Q: A phenylalanine sits on a strand of this target, prefoldin subunit 2 from Araneidae spiders, where a binder can lay a strand alongside it. The starting design is an 87-residue minibinder.

Target: MSSDNRNYSRQEVKKKFELLRQTQRQLYAEMANAEVQLSDYREVLWALKNSDPAAKCFYSQPGVLVQRTVEEIFPIVVLDKEKLENEIEKLRLRIEEKSREVEQFRATFNIQFLSEEQSQAI

Starting binder: MAKDFIFEFSDIPSYSKDREKLLKFIKELKKEFEEDKDLLDKVTIYALRGGFIIVSQGGNDEEVLEVAQAIKELIEEIEEEEEEEEE

Predicted structure:
Amino acid sequence: MSSDNRNYSRQEVKKKFELLRQTQRQLYAEMANAEVQLSDYREVLWALKNSDPAAKCFYSQPGVLVQRTVEEIFPIVVLDKEKLENEIEKLRLRIEEKSREVEQFRATFNIQFLSEEQSQAI
Amino acid sequence: MAKDFIFEFSDIPSYSKDREKLLKFIKELKKEFEEDKDLLDKVTIYALRGGFIIVSQGGNDEEVLEVAQAIKELIEEIEEEEEEEEE
């Protein structure tokens, strides 16, 4: 049981800071995964570009298989890659915003501690 | 231009599966087809976040479809197993 309300408040602030940092790390992990997926799209498009355009292929989604030729699937994969690129851009913006929140929270916390030090010096 | 003569075509989901899980399933599929390596030599398999693409490398429609269906079934099976383990 806490014996000091200031200590409880400091512990609560530290916990909130750690939650912000956890969210930040989660966003970086999402970005890393998305970048790997983007690399896979580049490899697949390169392979399809060098394949027989009339070759038959199947494109899978949950519950459905679709038969296409390579030349028909190519633009579909390009569009999906572009959607992923847009998602990556949105993730960059979210990471920048979360990083600013983390820094603003840390600066506020430092101001709070400085005020407490001043009180103790008296 | 080929059309949907076997299956109804619908929009491809843009995301829904973990890429590592998809690649793991494809490796398990190759292990499962060890007795039919000639069949796997007739296709190339690509994994993307929304699913997989199977391209004929000389396989006929039935051979390519057989591989595609096996991959789909394995992915669904592993997803069911992961849901049970998370409980």
């Amino acid at each position: 049981m806490s014996s000091d309300n200031r200590n409880y408040s400091r512990q609560e602030v530290k916990k909130k800071f750690e939650l912000l940092r956890q969210t930040q790390r989660q966003l970086y992990a999402e970005m890393a995964n998305a970048e790997v997926q983007l690399s896979d799209y580049r490899e697949v498009l390169w392979a399809l570009k060098n394949s027989d355009p009339a070759a038959k292929c199947f494109y899978s989604q949950p519950g459905v298989l679709v038969q296409r030729t390579v030349e028909e699937i190519f633009p579909i994969v390009v569009l999906d890659k572009e959607k992923l690129e847009n998602e990556i851009e949105k993730l960059r913006l979210r990471i920048e915003e979360k990083s600013r929140e983390v820094e603003q929270f840390r600066a506020t916390f430092n101001i709070q501690f400085l005020s407490e030090e001043q009180s103790q010096a008296i | 231009m080929a059309k949907d003569f076997i299956f109804e075509f619908s929009d491809i989901p843009s995301y829904s599966k973990d890429r590592e899980k998809l690649l793991k399933f494809i490796k398990e599929l190759k292990k499962e087809f060890e007795e039919d390596k000639d069949l796997l030599d007739k296709v190339t398999i690509y994994a993307l976040r929304g699913g997989f693409i199977i391209v004929s490398q000389g396989g006929n429609d039935e051979e390519v479809l057989e591989v595609a269906q096996a991959i789909k079934e394995l992915i669904e099976e592993i997803e069911e197993e992961e849901e049970e383990e998370e409980e």

How do they meet?

A: The binder's third strand pairs with the target strand carrying that residue, Phe58, and its fourth helix covers the ring. Binder Tyr46, Leu48 and Arg49 reach the target's helices. Every structure and binding effect here is a computed prediction, with nothing measured. Each trial edits the reference, the best binder so far.

Q: The first trial is R19I/A47E/I53V. What happens?

A: Binder Arg19 grazes target Val36, Ala47 has no steady partner, and Ile53 rests on target Tyr59. Predicted binding is much weaker, and no reliable pose emerges. Shortening Ile53 may loosen the packing, but the edits cannot be separated.

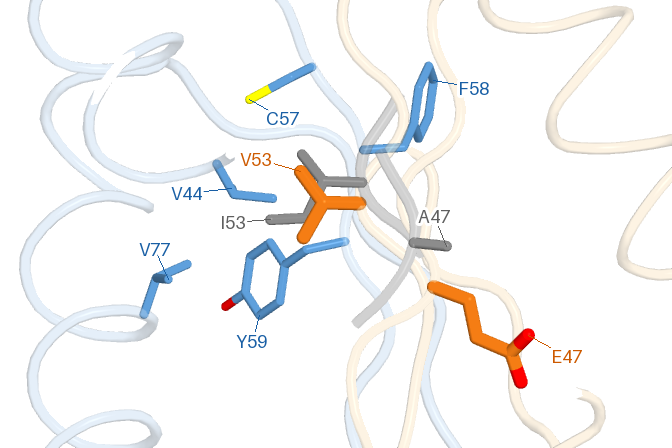
I53V and A47E near target Val44, Cys57 and Tyr59, with old side chains gray, new ones orange and target residues blue. Each close-up shows one of several predicted models, with close polar atoms joined by dashes; only those that persist from model to model count as bonds in the text.

Q: What about F7W/R49K/L65A?

A: Binder Phe7 has no steady contact, and Leu65 touches target Phe58. Arg49 lies against target Gln37, Tyr41 and Leu84 and forms salt bridges with Asp80 and Glu87. Predicted binding is about the same, so the reference stays. In a shifted pose, Trp7 reaches target Leu65, Lys49 keeps Gln37 and Glu87, and Ala65 loses contact. Gains and losses may cancel.

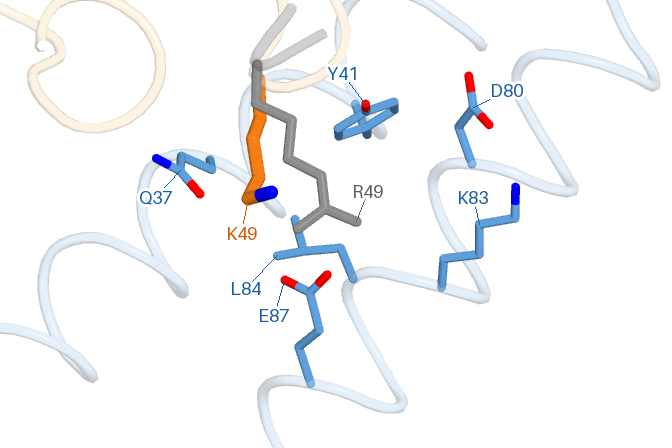
R49K near target Gln37, Tyr41, Asp80 and Glu87.

Q: And F9D/R49K/I53V?

A: Binder Phe9 has no steady partner, Arg49 spans the target's helices, and Ile53 meets target Tyr59. This is a poorer predicted binder, with an uncertain pose. Since Lys49 is tolerated in the previous trial, suspicion leans toward the new charge at 9 or the shorter Val53.

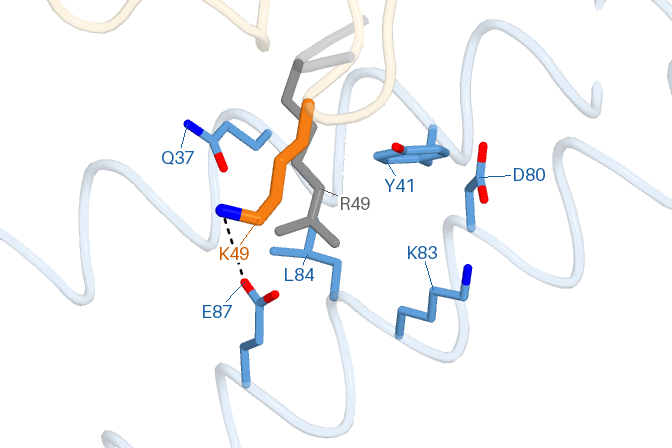
R49K beside target Tyr41, Leu84 and Glu87.

Q: How does D11E/L48E/D61A fare?

A: Binder Asp11 makes no steady contact, Leu48 nestles against target Asp40, Tyr41 and Val44, and Asp61 pairs with target Lys56. Predicted binding is far weaker, without a trustworthy pose. Putting a carboxylate on a largely oily patch and removing a salt bridge could both contribute.

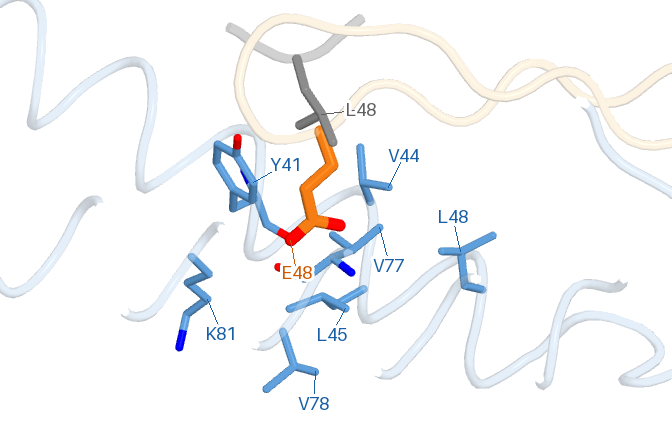
L48E near target Tyr41, Val44 and Val77, with the variant laid onto the earlier design's pose.

Q: What does I12F/A47Q/L48M do?

A: Of these binder residues, only Leu48 holds steady contacts, around target Tyr41. The variant is a poorer predicted binder. Its placement is too uncertain for contacts to explain why.

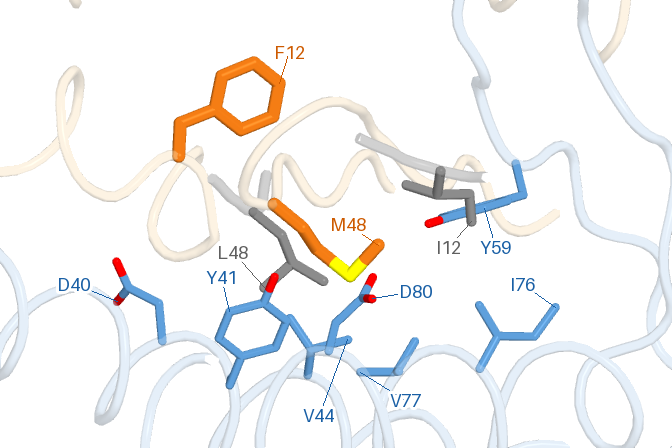
L48M and I12F with target Asp40, Tyr41, Val44 and Tyr59.

Q: What about S56F?

A: Binder Ser56 makes a backbone hydrogen bond with target Lys56. Predicted binding is stronger, and this becomes the reference. Phe56 keeps that bond and lays its ring against target Lys56 and Phe58, probably burying nonpolar surface that serine cannot cover. The pose shifts: binder Phe5 reaches target Val64 and Val66, and Ile6 reaches Phe58, which binder Leu65 leaves.

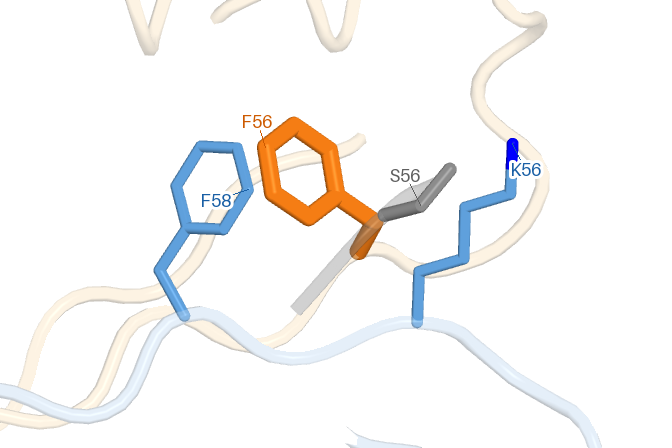
S56F beside target Lys56 and Phe58.

Q: Next is F5L/L48F/F56H.

A: Binder Phe5 covers target Val64 and Val66, Leu48 sits by Asp40, Tyr41 and Val44, and Phe56 covers Lys56 and Phe58. The result is a much poorer predicted binder. Leu5 moves to target Gln67, Phe48 trades Asp40 for Tyr59, and His56 keeps only its backbone bond. Binder Ile6 also leaves Phe58, so thinner nonpolar cover is a plausible cause.

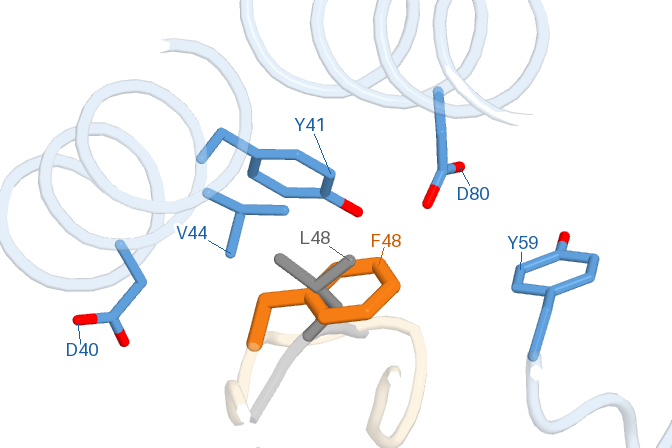
L48F among target Asp40, Tyr41, Val44 and Tyr59.

Q: And K3D/F9S/A70I?

A: Binder Lys3 brushes target Gln67 and Arg68. Phe9 now bonds to the backbone of target Gly63 and touches Val64 and Leu65, while Ala70 has no steady partner. This is a better predicted binder, and all three edits carry forward. Asp3 forms a salt bridge with Arg68, Ser9 keeps the backbone bond, and Ile70 stays out of contact. Binder Ile6 and Ile12 gain target Leu65. Replacing like charges with opposite ones may help, though no edit is isolated.

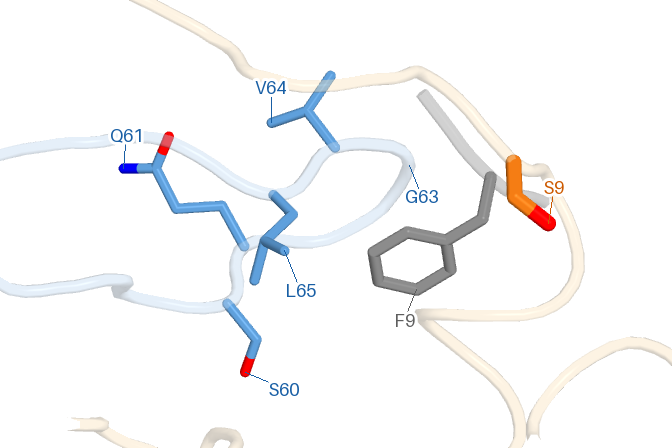
F9S beside target Gly63, Val64 and Leu65.

Q: What comes of F5M/F56H/A68G?

A: Binder Phe5 touches target Val66, while Phe56 and Ala68 both lean on Phe58. Predicted binding hardly changes, and the reference stays. His56 retains only the backbone bond and Gly68 just skims Phe58, but Met5 moves onto that ring and may compensate. Phenylalanine at 56 therefore seems replaceable in some settings.

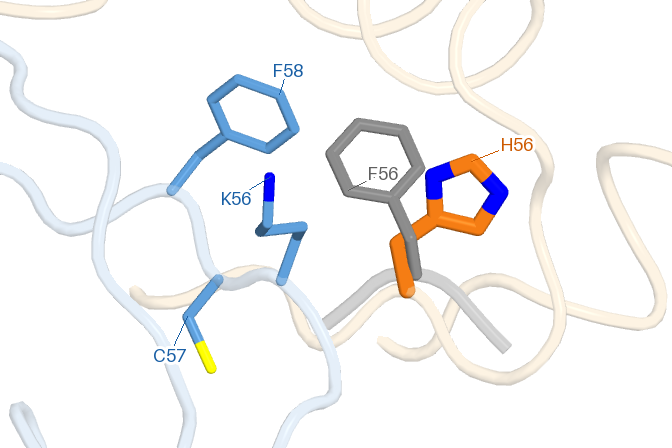
F56H beside target Lys56, Cys57 and Phe58.

Q: How about D4Q/E8S/A47H?

A: Binder Asp4 pairs with the backbone of target Gln67, Glu8 lies on Val64, and Ala47 grazes Asp40. Predicted binding is weaker. Gln4 hydrogen-bonds to Arg68 instead, Ser8 scarcely reaches Val64, and His47 still only grazes Asp40. Binder Phe5 and Ile6 lose packing too, suggesting a looser first strand.

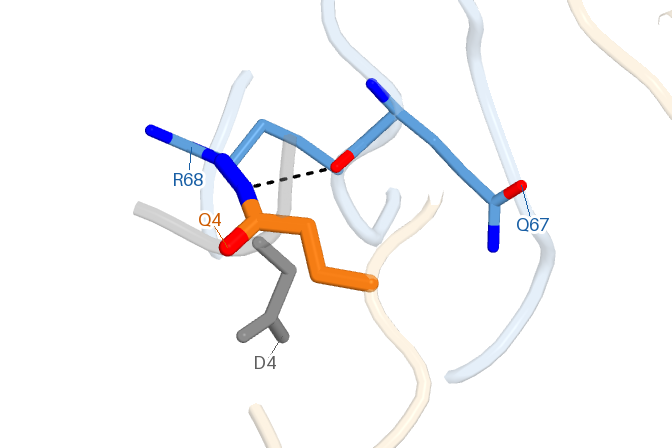
D4Q near target Gln67 and Arg68, with the old binder laid onto the new pose.

Q: And I12L/P13A/V55L?

A: Binder Ile12 touches target Val64 and Leu65, Pro13 has no steady contact, and Val55 meets target Cys57. Predicted binding is stronger, making this the reference. Leu12 adds target Gly63, Ala13 brushes Pro62 and Gly63, and Leu55 moves to target Ala47. A closer fit around the target's loop may explain it, but the credit belongs to the set.

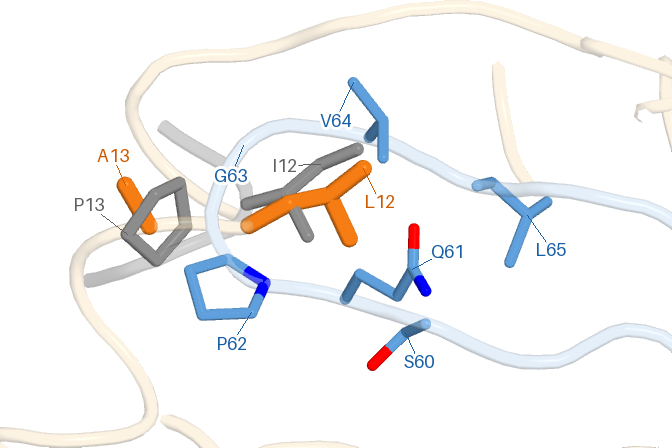
I12L and P13A near target Pro62, Gly63, Val64 and Leu65.

Q: What does E8I/R49K/G59N give?

A: Binder Glu8 rests on target Val64, and Gly59 has no steady partner. Arg49 engages target Gln37, Tyr41, Leu84 and Glu87. It gives a far poorer predicted binder. Ile8 leaves Val64, Lys49 keeps only Tyr41 and Glu87, and Asn59 finds no partner. Binder Asp4 and Ile6 lose their backbone bonds, so disrupted strand pairing may matter more than the previously tolerated lysine.

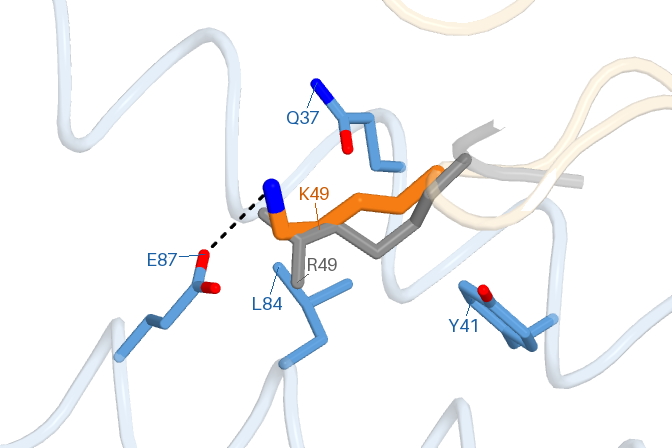
R49K with target Gln37, Tyr41, Leu84 and Glu87.

Q: What about F7Y/S9W/V64I?

A: Binder Phe7 bonds to and lies against target Leu65, Ser9 bonds to Gly63, and binder Val64 touches Phe58. Predicted binding is much weaker. Tyr7 and Trp9 keep their backbone bonds, and Ile64 adds target Lys56. However, Tyr7 loses its packing, and binder Asp4, Phe5 and Ile6 each lose a hold. The added bulk may unseat the first strand.

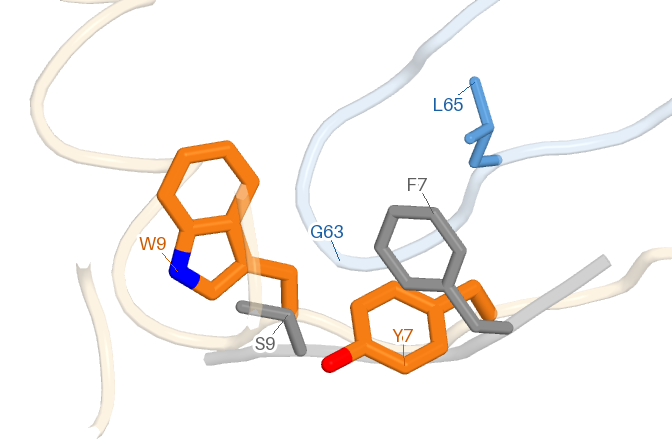
F7Y and S9W beside target Gly63 and Leu65.

Q: And F7L alone?

A: Binder Phe7 holds target Leu65 through both backbone and side chain. Predicted binding is essentially unchanged, so Phe7 stays. Leu7 preserves both interactions, suggesting that a nonpolar side chain suffices without a ring.

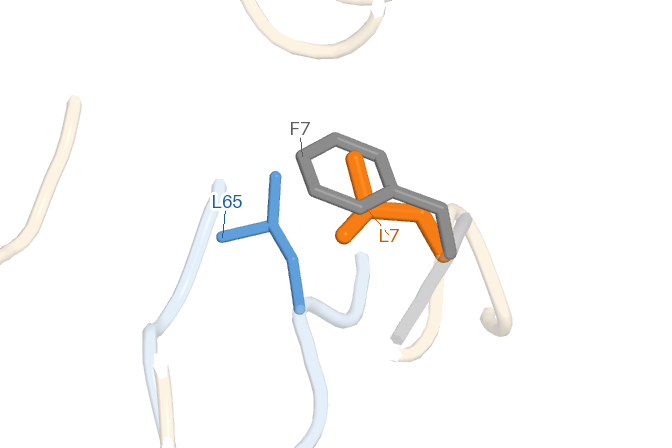
F7L beside target Leu65.

Q: How does R19Q/L40R/Y46G do?

A: Binder Arg19 now touches target Gln37 and forms a salt bridge with Asp40. Leu40 has no steady contact, and Tyr46 spreads over target Glu43, Val44 and Ala47. This is a poorer predicted binder. Gln19 loses the bridge, Arg40 finds no partner, and Gly46 barely reaches Val44. The lost charge pair and missing ring are both plausible causes.

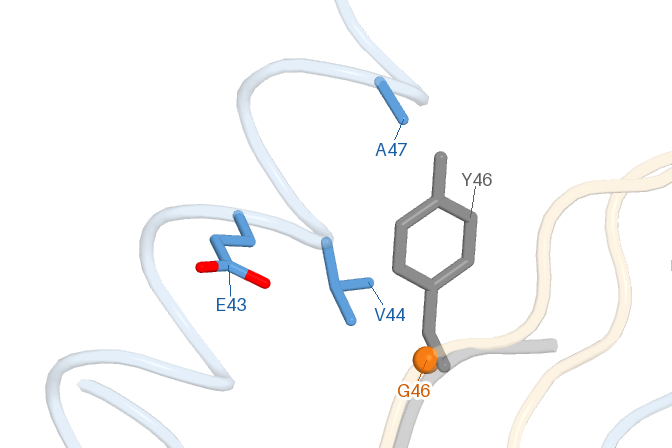
Y46G near target Glu43, Val44 and Ala47.

Q: What about I54V?

A: Binder Ile54 pairs with the backbone of target Phe58 and packs against it. The variant is an equally good predicted binder, or nearly so, and Ile54 stays. Val54 keeps both interactions, so the extra carbon appears dispensable.

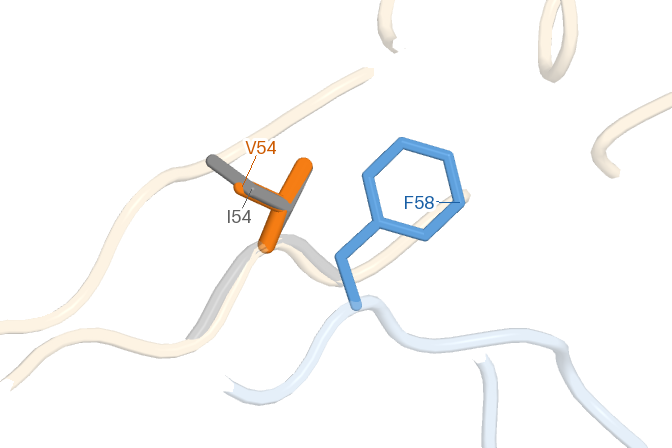
I54V beside target Phe58.

Q: Which design is best overall?

A: The one carrying K3D/F9S/I12L/P13A/V55L/S56F/A70I. Its predicted binding is far stronger than the start's, and its interface is modelled with confidence.

Final binder: MADDFIFESSDLASYSKDREKLLKFIKELKKEFEEDKDLLDKVTIYALRGGFIILFQGGNDEEVLEVAQIIKELIEEIEEEEEEEEE

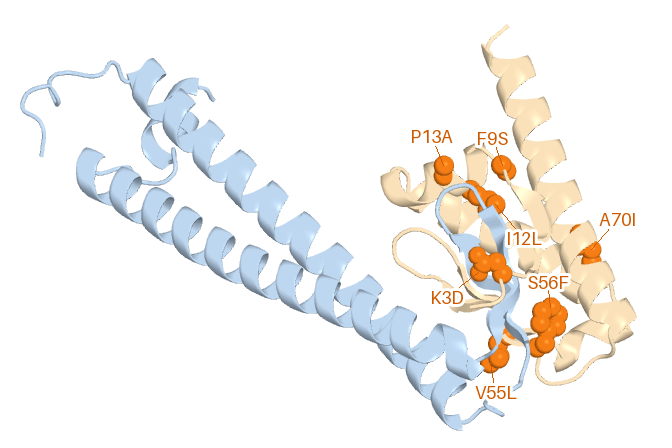
The final complex, with the target pale blue, the binder pale orange and side chains that differ from the start as orange spheres.

Q: What does this target want from a binder?

A: The predictions favor backbone pairing along two stretches: binder residues 52, 54 and 56 with target Ser60, Phe58 and Lys56, and binder residues 4 to 9 with target Gln67, Leu65 and Gly63. They favor nonpolar cover over target Phe58 from binder positions 6, 54 and 56 and the fourth helix, with S56F the only gain isolated to one edit. Target Leu65 suits nonpolar partners at binder positions 7 and 12.

Against the target's helices, the favored design keeps Tyr46, Leu48 and Ile53. At the rim, binder Asp3 and Asp61 meet target Arg68 and Lys56, while binder Arg19 and Arg49 meet target Asp40 and Glu87.

Leucine at binder position 7 and valine at 54 are tolerated. The predictions argue against loosening the first strand and, more tentatively because these edits come in groups, against enlarging Ala47, replacing Leu48 or Arg19, shortening Ile53 or removing the ring of Tyr46.